Side-chain substitutions in a minibinder against an EFTu/EF1A C-terminal domain-containing protein

The target, a translation elongation factor EFTu/EF1A C-terminal domain-containing protein from Gammaproteobacteria, has the sequence: MNNQREPDVEALVTYLSTEDGGRKSAMYEGFSPNHLVRDDYLTSGRHEFLDKDVVYPGDTVRVNVWFITPGVYPNTLWVGREISVQEAGHVIGTAGITKIYNKVLEKSS

The starting design, a helical minibinder of 64 residues, has the sequence: QSLEELRQQLREARQALRDTRRMGELASEEYAEAYGLDFAQMDSDYKILIRFLRQQIRDYLRNQ

A model of the two together, with the target as the first chain:
Amino acid sequence: MNNQREPDVEALVTYLSTEDGGRKSAMYEGFSPNHLVRDDYLTSGRHEFLDKDVVYPGDTVRVNVWFITPGVYPNTLWVGREISVQEAGHVIGTAGITKIYNKVLEKSS
Amino acid sequence: QSLEELRQQLREARQALRDTRRMGELASEEYAEAYGLDFAQMDSDYKILIRFLRQQIRDYLRNQ
Repeated sequence: MNNQREPDVEALVTYLSTEDGGRKSAMYEGFSPNHLVRDDYLTSGRHEFLDKDVVYPGDTVRVNVWFITPGVYPNTLWVGREISVQEAGHVIGTAGITKIYNKVLEKSS
Repeated sequence: QSLEELRQQLREARQALRDTRRMGELASEEYAEAYGLDFAQMDSDYKILIRFLRQQIRDYLRNQ
């Protein structure tokens, strides 16, 4: 478990079912897909599932996310923002931001 | 303090880029697929961070 720094955000992530184009396989702690944090910026982030050990396509789960380079895209997120979660060039889910811990990411008023 | 913090961040970003490249060389395709790892995207992200930090250090030094 990564205990070295606070997560960047908490999100409610809906992973698409396989039928709807999501993954065919389960996801485990450390799953690190891409996120479209800006129209022109796709970036990796590690998912920590808060209430489950294994997540299946179609699940909606509370997730902590650590982006790998959050300082590169400041002011991109806000509570309630929905961003796509992607793998290998396709959308596999949607992350709805519920808390922002790393304030560099929070869009300024 | 601010310069020292920027230099430390730059050292860490460079190390992270090296680690990303090593992981890309060592990881099986099955492992990368299981965890959604995109080493090319991660490499790009760290290169952008390194350029950004180098510019911040230059700006800091210019403004002293």

The site on the target includes loop residues (Arg23, Gly30, Ser32, Ile68, Thr69), strand residues (Asn34, Tyr41 to Ser44) and the helical Val72. The binder's second helix meets target Arg23, Gly30 and Ser32, the following loop reaches Asn34, and the third helix lies across the rest. Nothing here is measured in a laboratory: the structures are predicted, and each effect is judged from a computed score for the interface. Each step is compared with the working design, the best found up to that point.

The first step puts serine in place of binder Asp45, a third-helix residue that hydrogen-bonds to target Tyr41 and Thr43 and packs against Tyr41, Ile68 and Thr69. The modelled interface deteriorates sharply, and no reliable pose emerges. Serine is shorter and uncharged, so it probably cannot reach the hydroxyl groups that the carboxylate engages.

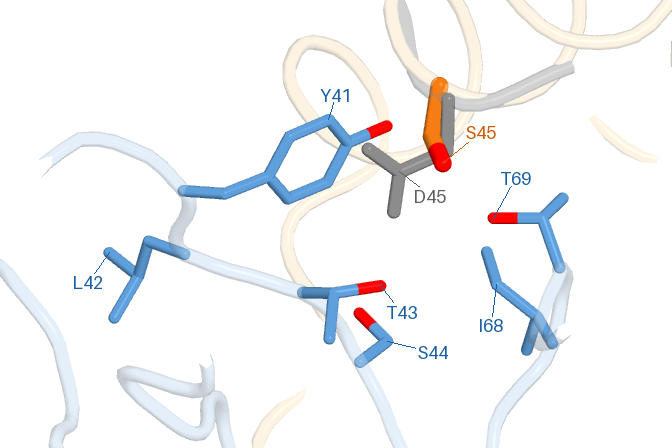
Serine in place of binder Asp45, overlaid on the earlier pose near target Tyr41 and Thr43, with the old side chain gray, the new one orange and target residues blue. Only one of the repeated predictions is pictured each time, with dashes for its possible hydrogen bonds; the text follows the consensus of the predictions, so the two can differ.

Next comes valine in place of binder Met42, which rests on target Ile68 from the third helix. The variant is predicted to bind far worse and cannot be placed with confidence. Valine is hydrophobic too, but its short, branched side chain may lack the reach and flexibility to cover Ile68.

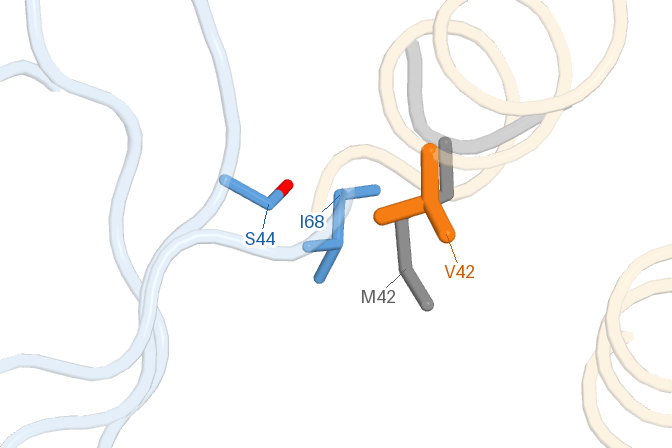
Valine in place of binder Met42, overlaid on the earlier pose beside target Ser44 and Ile68.

In the second helix, binder Tyr35 packs against target Gly30 and forms a backbone-to-backbone hydrogen bond with Ser32. Valine in its place is inferior by the score. Both interactions persist, so the contacts alone do not explain the decline, although a flat ring may cover the glycine better than valine can.

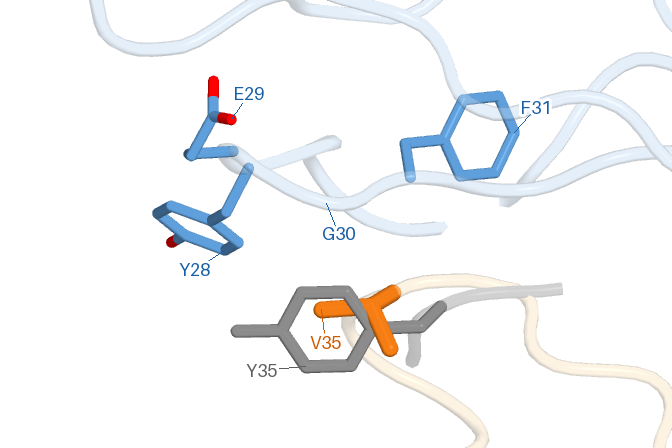
Valine in place of binder Tyr35, with target Tyr28, Glu29, Gly30 and Phe31.

The fourth step tries asparagine in place of binder Asp45, the hydrogen-bond partner of target Tyr41 and Thr43. This substitution is predicted to be strongly deleterious, leaving the binding mode uncertain. Asparagine has nearly the shape of aspartate but exchanges a charged oxygen for an amide nitrogen, which suggests that the charge or the ability to accept hydrogen bonds matters.

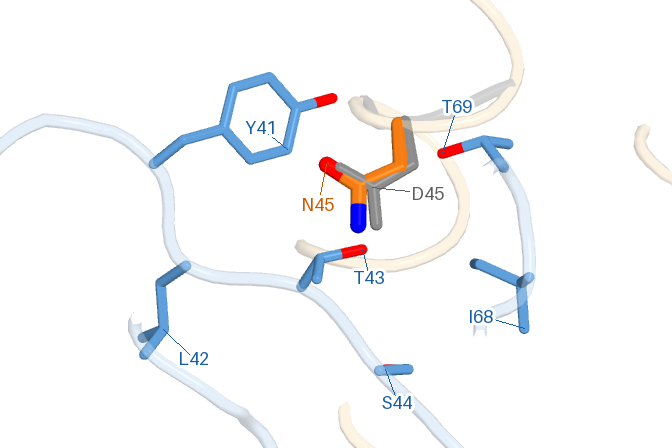
Asparagine in place of binder Asp45, overlaid on the earlier pose near target Tyr41, Thr43 and Ile68.

Proline is then tested in place of binder Tyr46, which lies against target Ile68 and Thr69. The result is far inferior by the score, with no trustworthy arrangement of the chains. Proline removes the aromatic surface and also lacks the backbone NH needed within the third helix, so either lost packing or distortion could be responsible.

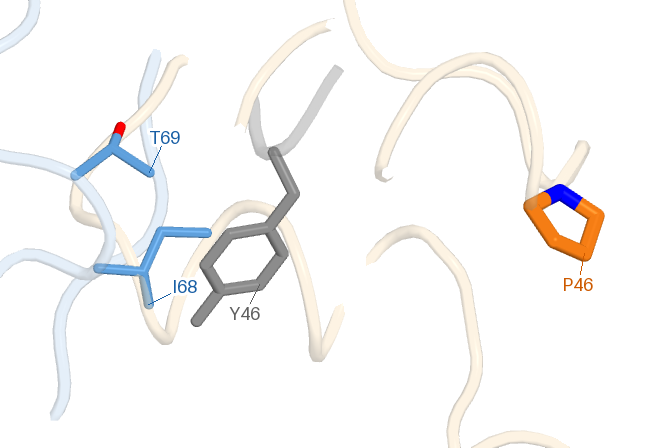
Proline in place of binder Tyr46, overlaid on the earlier pose beside target Ile68 and Thr69.

Binder Asp38 sits in the loop between the second and third helices and hydrogen-bonds to target Asn34. Threonine in its place is predicted to be very harmful, and the model settles on no confident placement. Aspartate's particular geometry may suit both the approach to Asn34 and the turn of the loop.

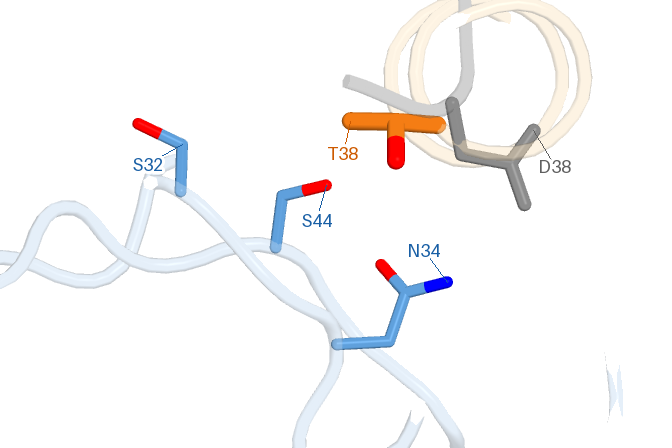
Threonine in place of binder Asp38, overlaid on the earlier pose near target Ser32, Asn34 and Ser44.

The seventh step puts tyrosine in place of binder Met42, the side chain resting on target Ile68. The modelled interface deteriorates greatly, and its geometry becomes unreliable. Since both a small branched residue and a bulky ring fare poorly, the position appears to favor a slender, flexible chain.

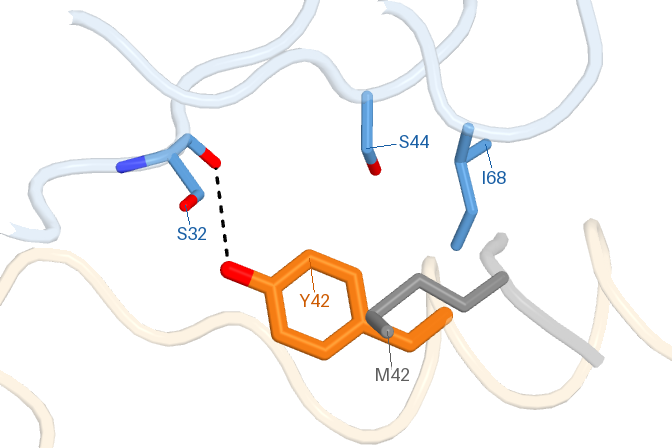
Tyrosine in place of binder Met42, with target Ser32, Ser44 and Ile68.

Tyrosine is also tried in place of binder Asp45, amid its contacts with target Tyr41, Thr43, Ile68 and Thr69. This design is predicted to bind much worse, without a dependable pose. The phenolic hydroxyl can form hydrogen bonds, but it is uncharged and sits on a ring that may crowd the site.

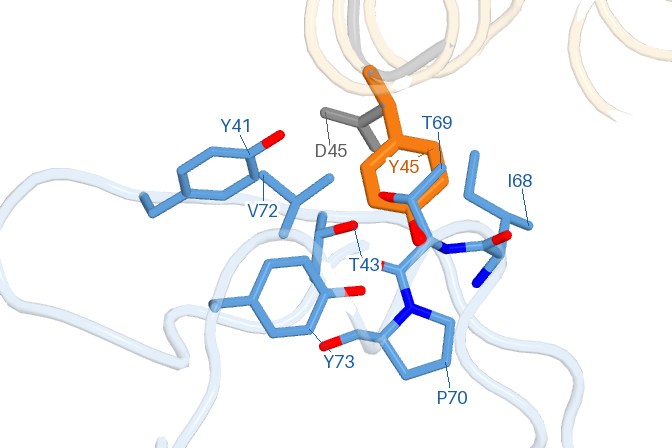
Tyrosine in place of binder Asp45, overlaid on the earlier pose near target Tyr41, Thr69, Val72 and Tyr73.

Methionine in place of binder Asp45 brings a flexible, nonpolar chain to the same contacts with target Tyr41, Thr43, Ile68 and Thr69. It is markedly inferior by the score and yields no convincing complex. Methionine could in principle pack against Ile68, but that apparently does not compensate for the carboxylate's hydrogen bonds.

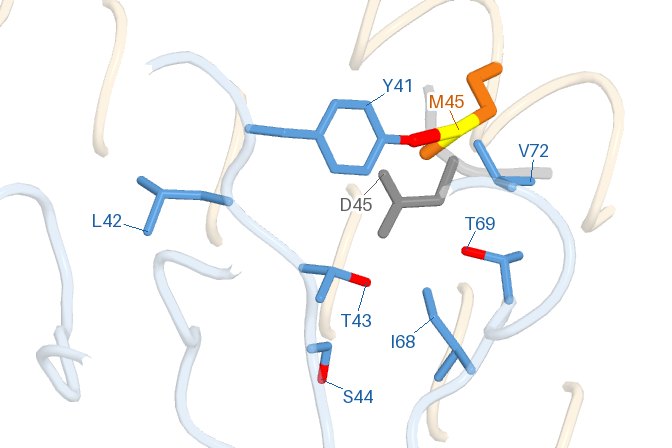
Methionine in place of binder Asp45, with target Tyr41, Thr43, Ile68 and Thr69.

One helical turn further along, binder Ile48 packs against target Tyr41 and Val72. Valine in its place is predicted to be highly deleterious. The pose shifts, Val48 makes no consistent contact with the target, and binder Gln41 stops packing against target Leu42. Valine is only one carbon smaller, which suggests that isoleucine's extra reach helps to seat the helix.

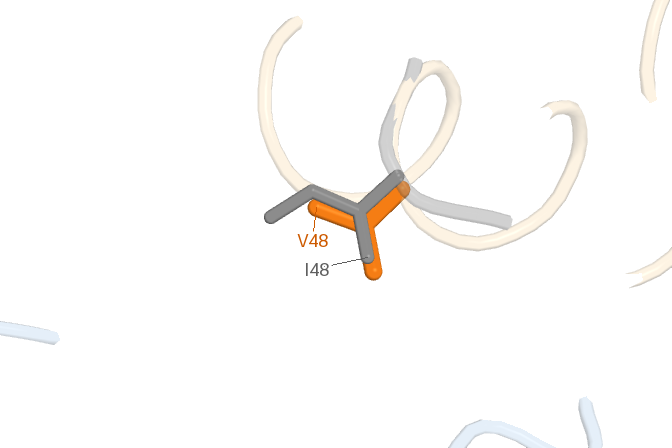
Valine in place of binder Ile48, with the earlier binder overlaid on the new pose and no target residue close enough to be drawn.

The eleventh step puts histidine in place of binder Asp45, again exchanging the partner of target Tyr41 and Thr43. The modelled interface deteriorates severely, and the binder's position is left in doubt. Histidine can donate and accept hydrogen bonds, but like every replacement tried here so far it lacks a negative charge. The starting sequence remains the working design.

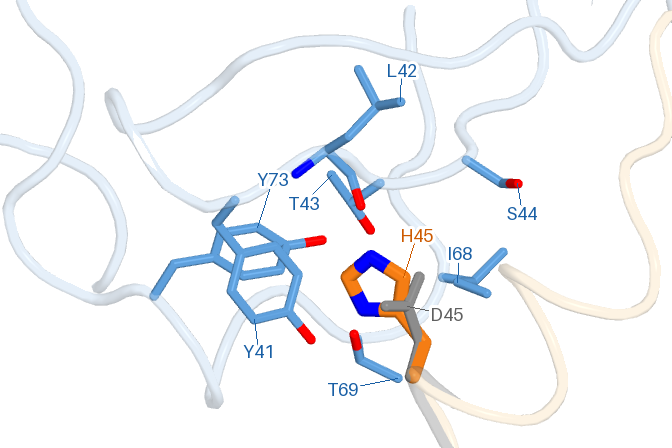
Histidine in place of binder Asp45, overlaid on the earlier pose near target Tyr41, Thr43 and Tyr73.

Alanine is next tested in place of binder Leu49, which packs against target Thr69 and Val72 from the third helix. The modelled interface improves, and this variant becomes the working design. Ala49 still touches Thr69 but gives up Val72, against which binder Phe52 now packs. The smaller, helix-favoring residue plausibly makes room for the phenylalanine to reach the target.

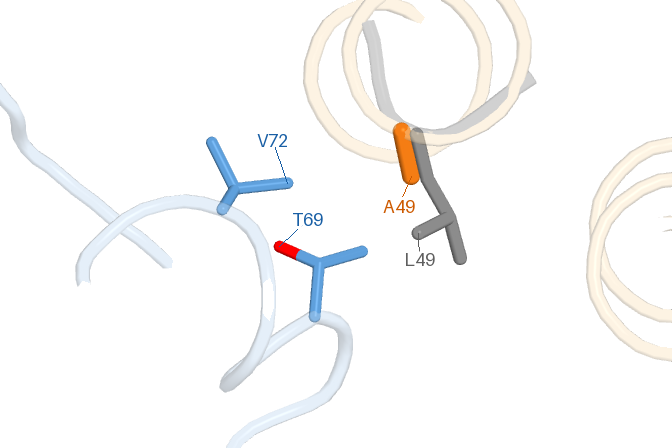
Alanine in place of binder Leu49, with target Thr69 and Val72.

With Ala49 retained, glutamate is tried in place of binder Asp38, the loop residue bonded to target Asn34. The substitution is predicted to be very harmful, and no credible pose is found. The charge is conserved, so taken with the threonine result this points to aspartate's length and shape, whether for reaching Asn34 or for organizing the loop.

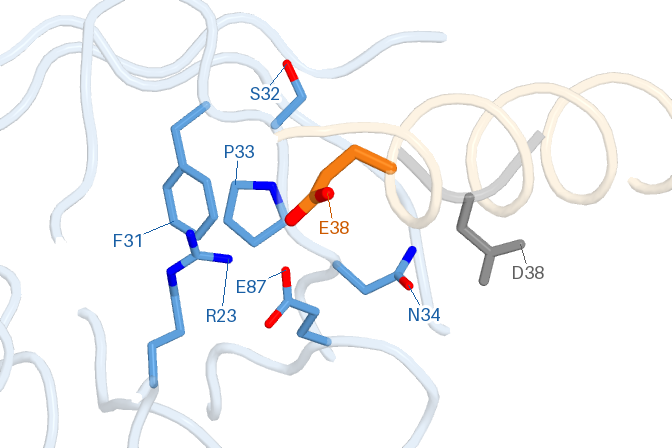
Glutamate in place of binder Asp38, with target Arg23, Ser32, Asn34 and Glu87.

The fourteenth step puts glutamate in place of binder Asp45, which in the working design hydrogen-bonds to target Tyr41 and Thr43 and packs against both and Ile68. The variant is predicted to bind better and is carried forward. Glu45 keeps the bond to Thr43 and the packing on Thr43 and Ile68, loses the Tyr41 contacts, and gains a hydrogen bond to the backbone of target Ser44. The likely explanation is that it preserves the carboxylate, absent from all the other replacements, while reaching further along the strand. Binder Asp38 also loses its bond to target Asn34, so that bond is apparently dispensable in this design.

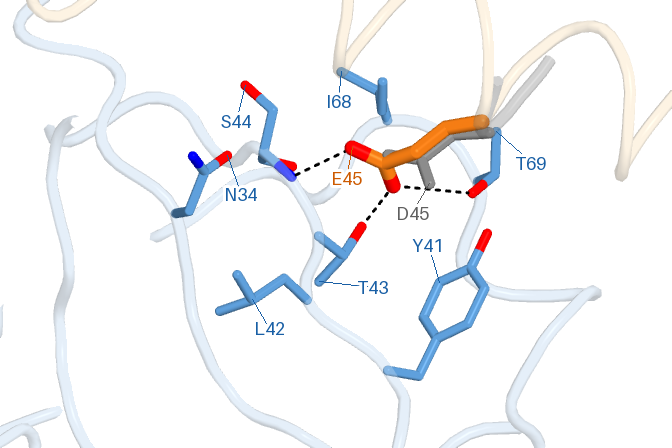
Glutamate in place of binder Asp45, with target Tyr41, Thr43, Ser44 and Ile68.

In the second helix, binder Glu33 makes a backbone hydrogen bond to target Arg23 and lies near the like charge of target Glu87. Arginine in its place is predicted to be neutral and is not retained. The backbone bond survives, the like-charge pairing disappears, and binder Glu45 now packs against target Tyr41. A main-chain interaction may explain why even charge reversal matters so little.

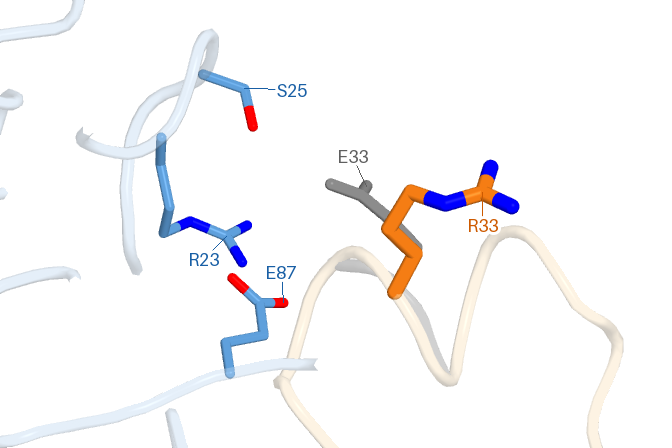
Arginine in place of binder Glu33, with target Arg23, Ser25 and Glu87.

Alanine is then tried in place of binder Leu37, a loop residue that only grazes target Ser32. The variant is inferior by the score and is set aside. Ala37 makes the same marginal contact, so the contacts offer no explanation, though leucine may support the loop from within the binder.

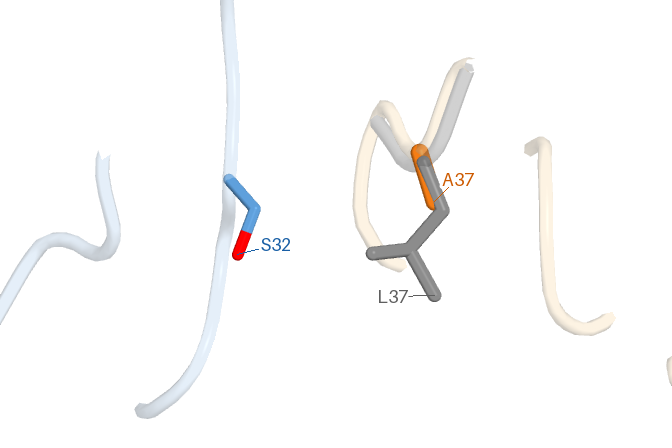
Alanine in place of binder Leu37, with target Ser32.

The best design overall carries alanine in place of Leu49 and glutamate in place of Asp45. It is far superior to the start by the score, and its interface is predicted with confidence.

Its sequence is: QSLEELRQQLREARQALRDTRRMGELASEEYAEAYGLDFAQMDSEYKIAIRFLRQQIRDYLRNQ

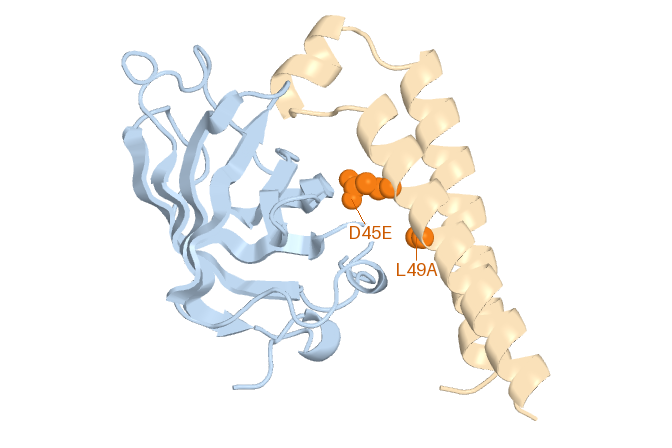
The whole final complex, with the target pale blue, the binder pale orange and the substituted side chains, Glu45 and Ala49, as orange spheres.

The predictions favor a binder whose third helix presents a carboxylate at position 45, preferably glutamate, to target Thr43 and the Ser44 backbone. Around it they favor hydrophobic packing: flexible Met42 and aromatic Tyr46 against target Ile68, Ile48 against target Tyr41 and Val72, and a small residue at position 49 against target Thr69, with binder Phe52 reaching Val72. The binder backbone supplies hydrogen bonds from positions 33 and 34 to target Arg23 and from position 35 to target Ser32, while position 33 tolerates either glutamate or arginine. Binder Tyr35, Leu37 and Asp38 are best kept, although their contacts do not fully account for this. The predictions disfavor uncharged residues at binder position 45, valine at 35, 42 or 48, tyrosine at 42, proline at 46, alanine at 37, and threonine or glutamate at 38.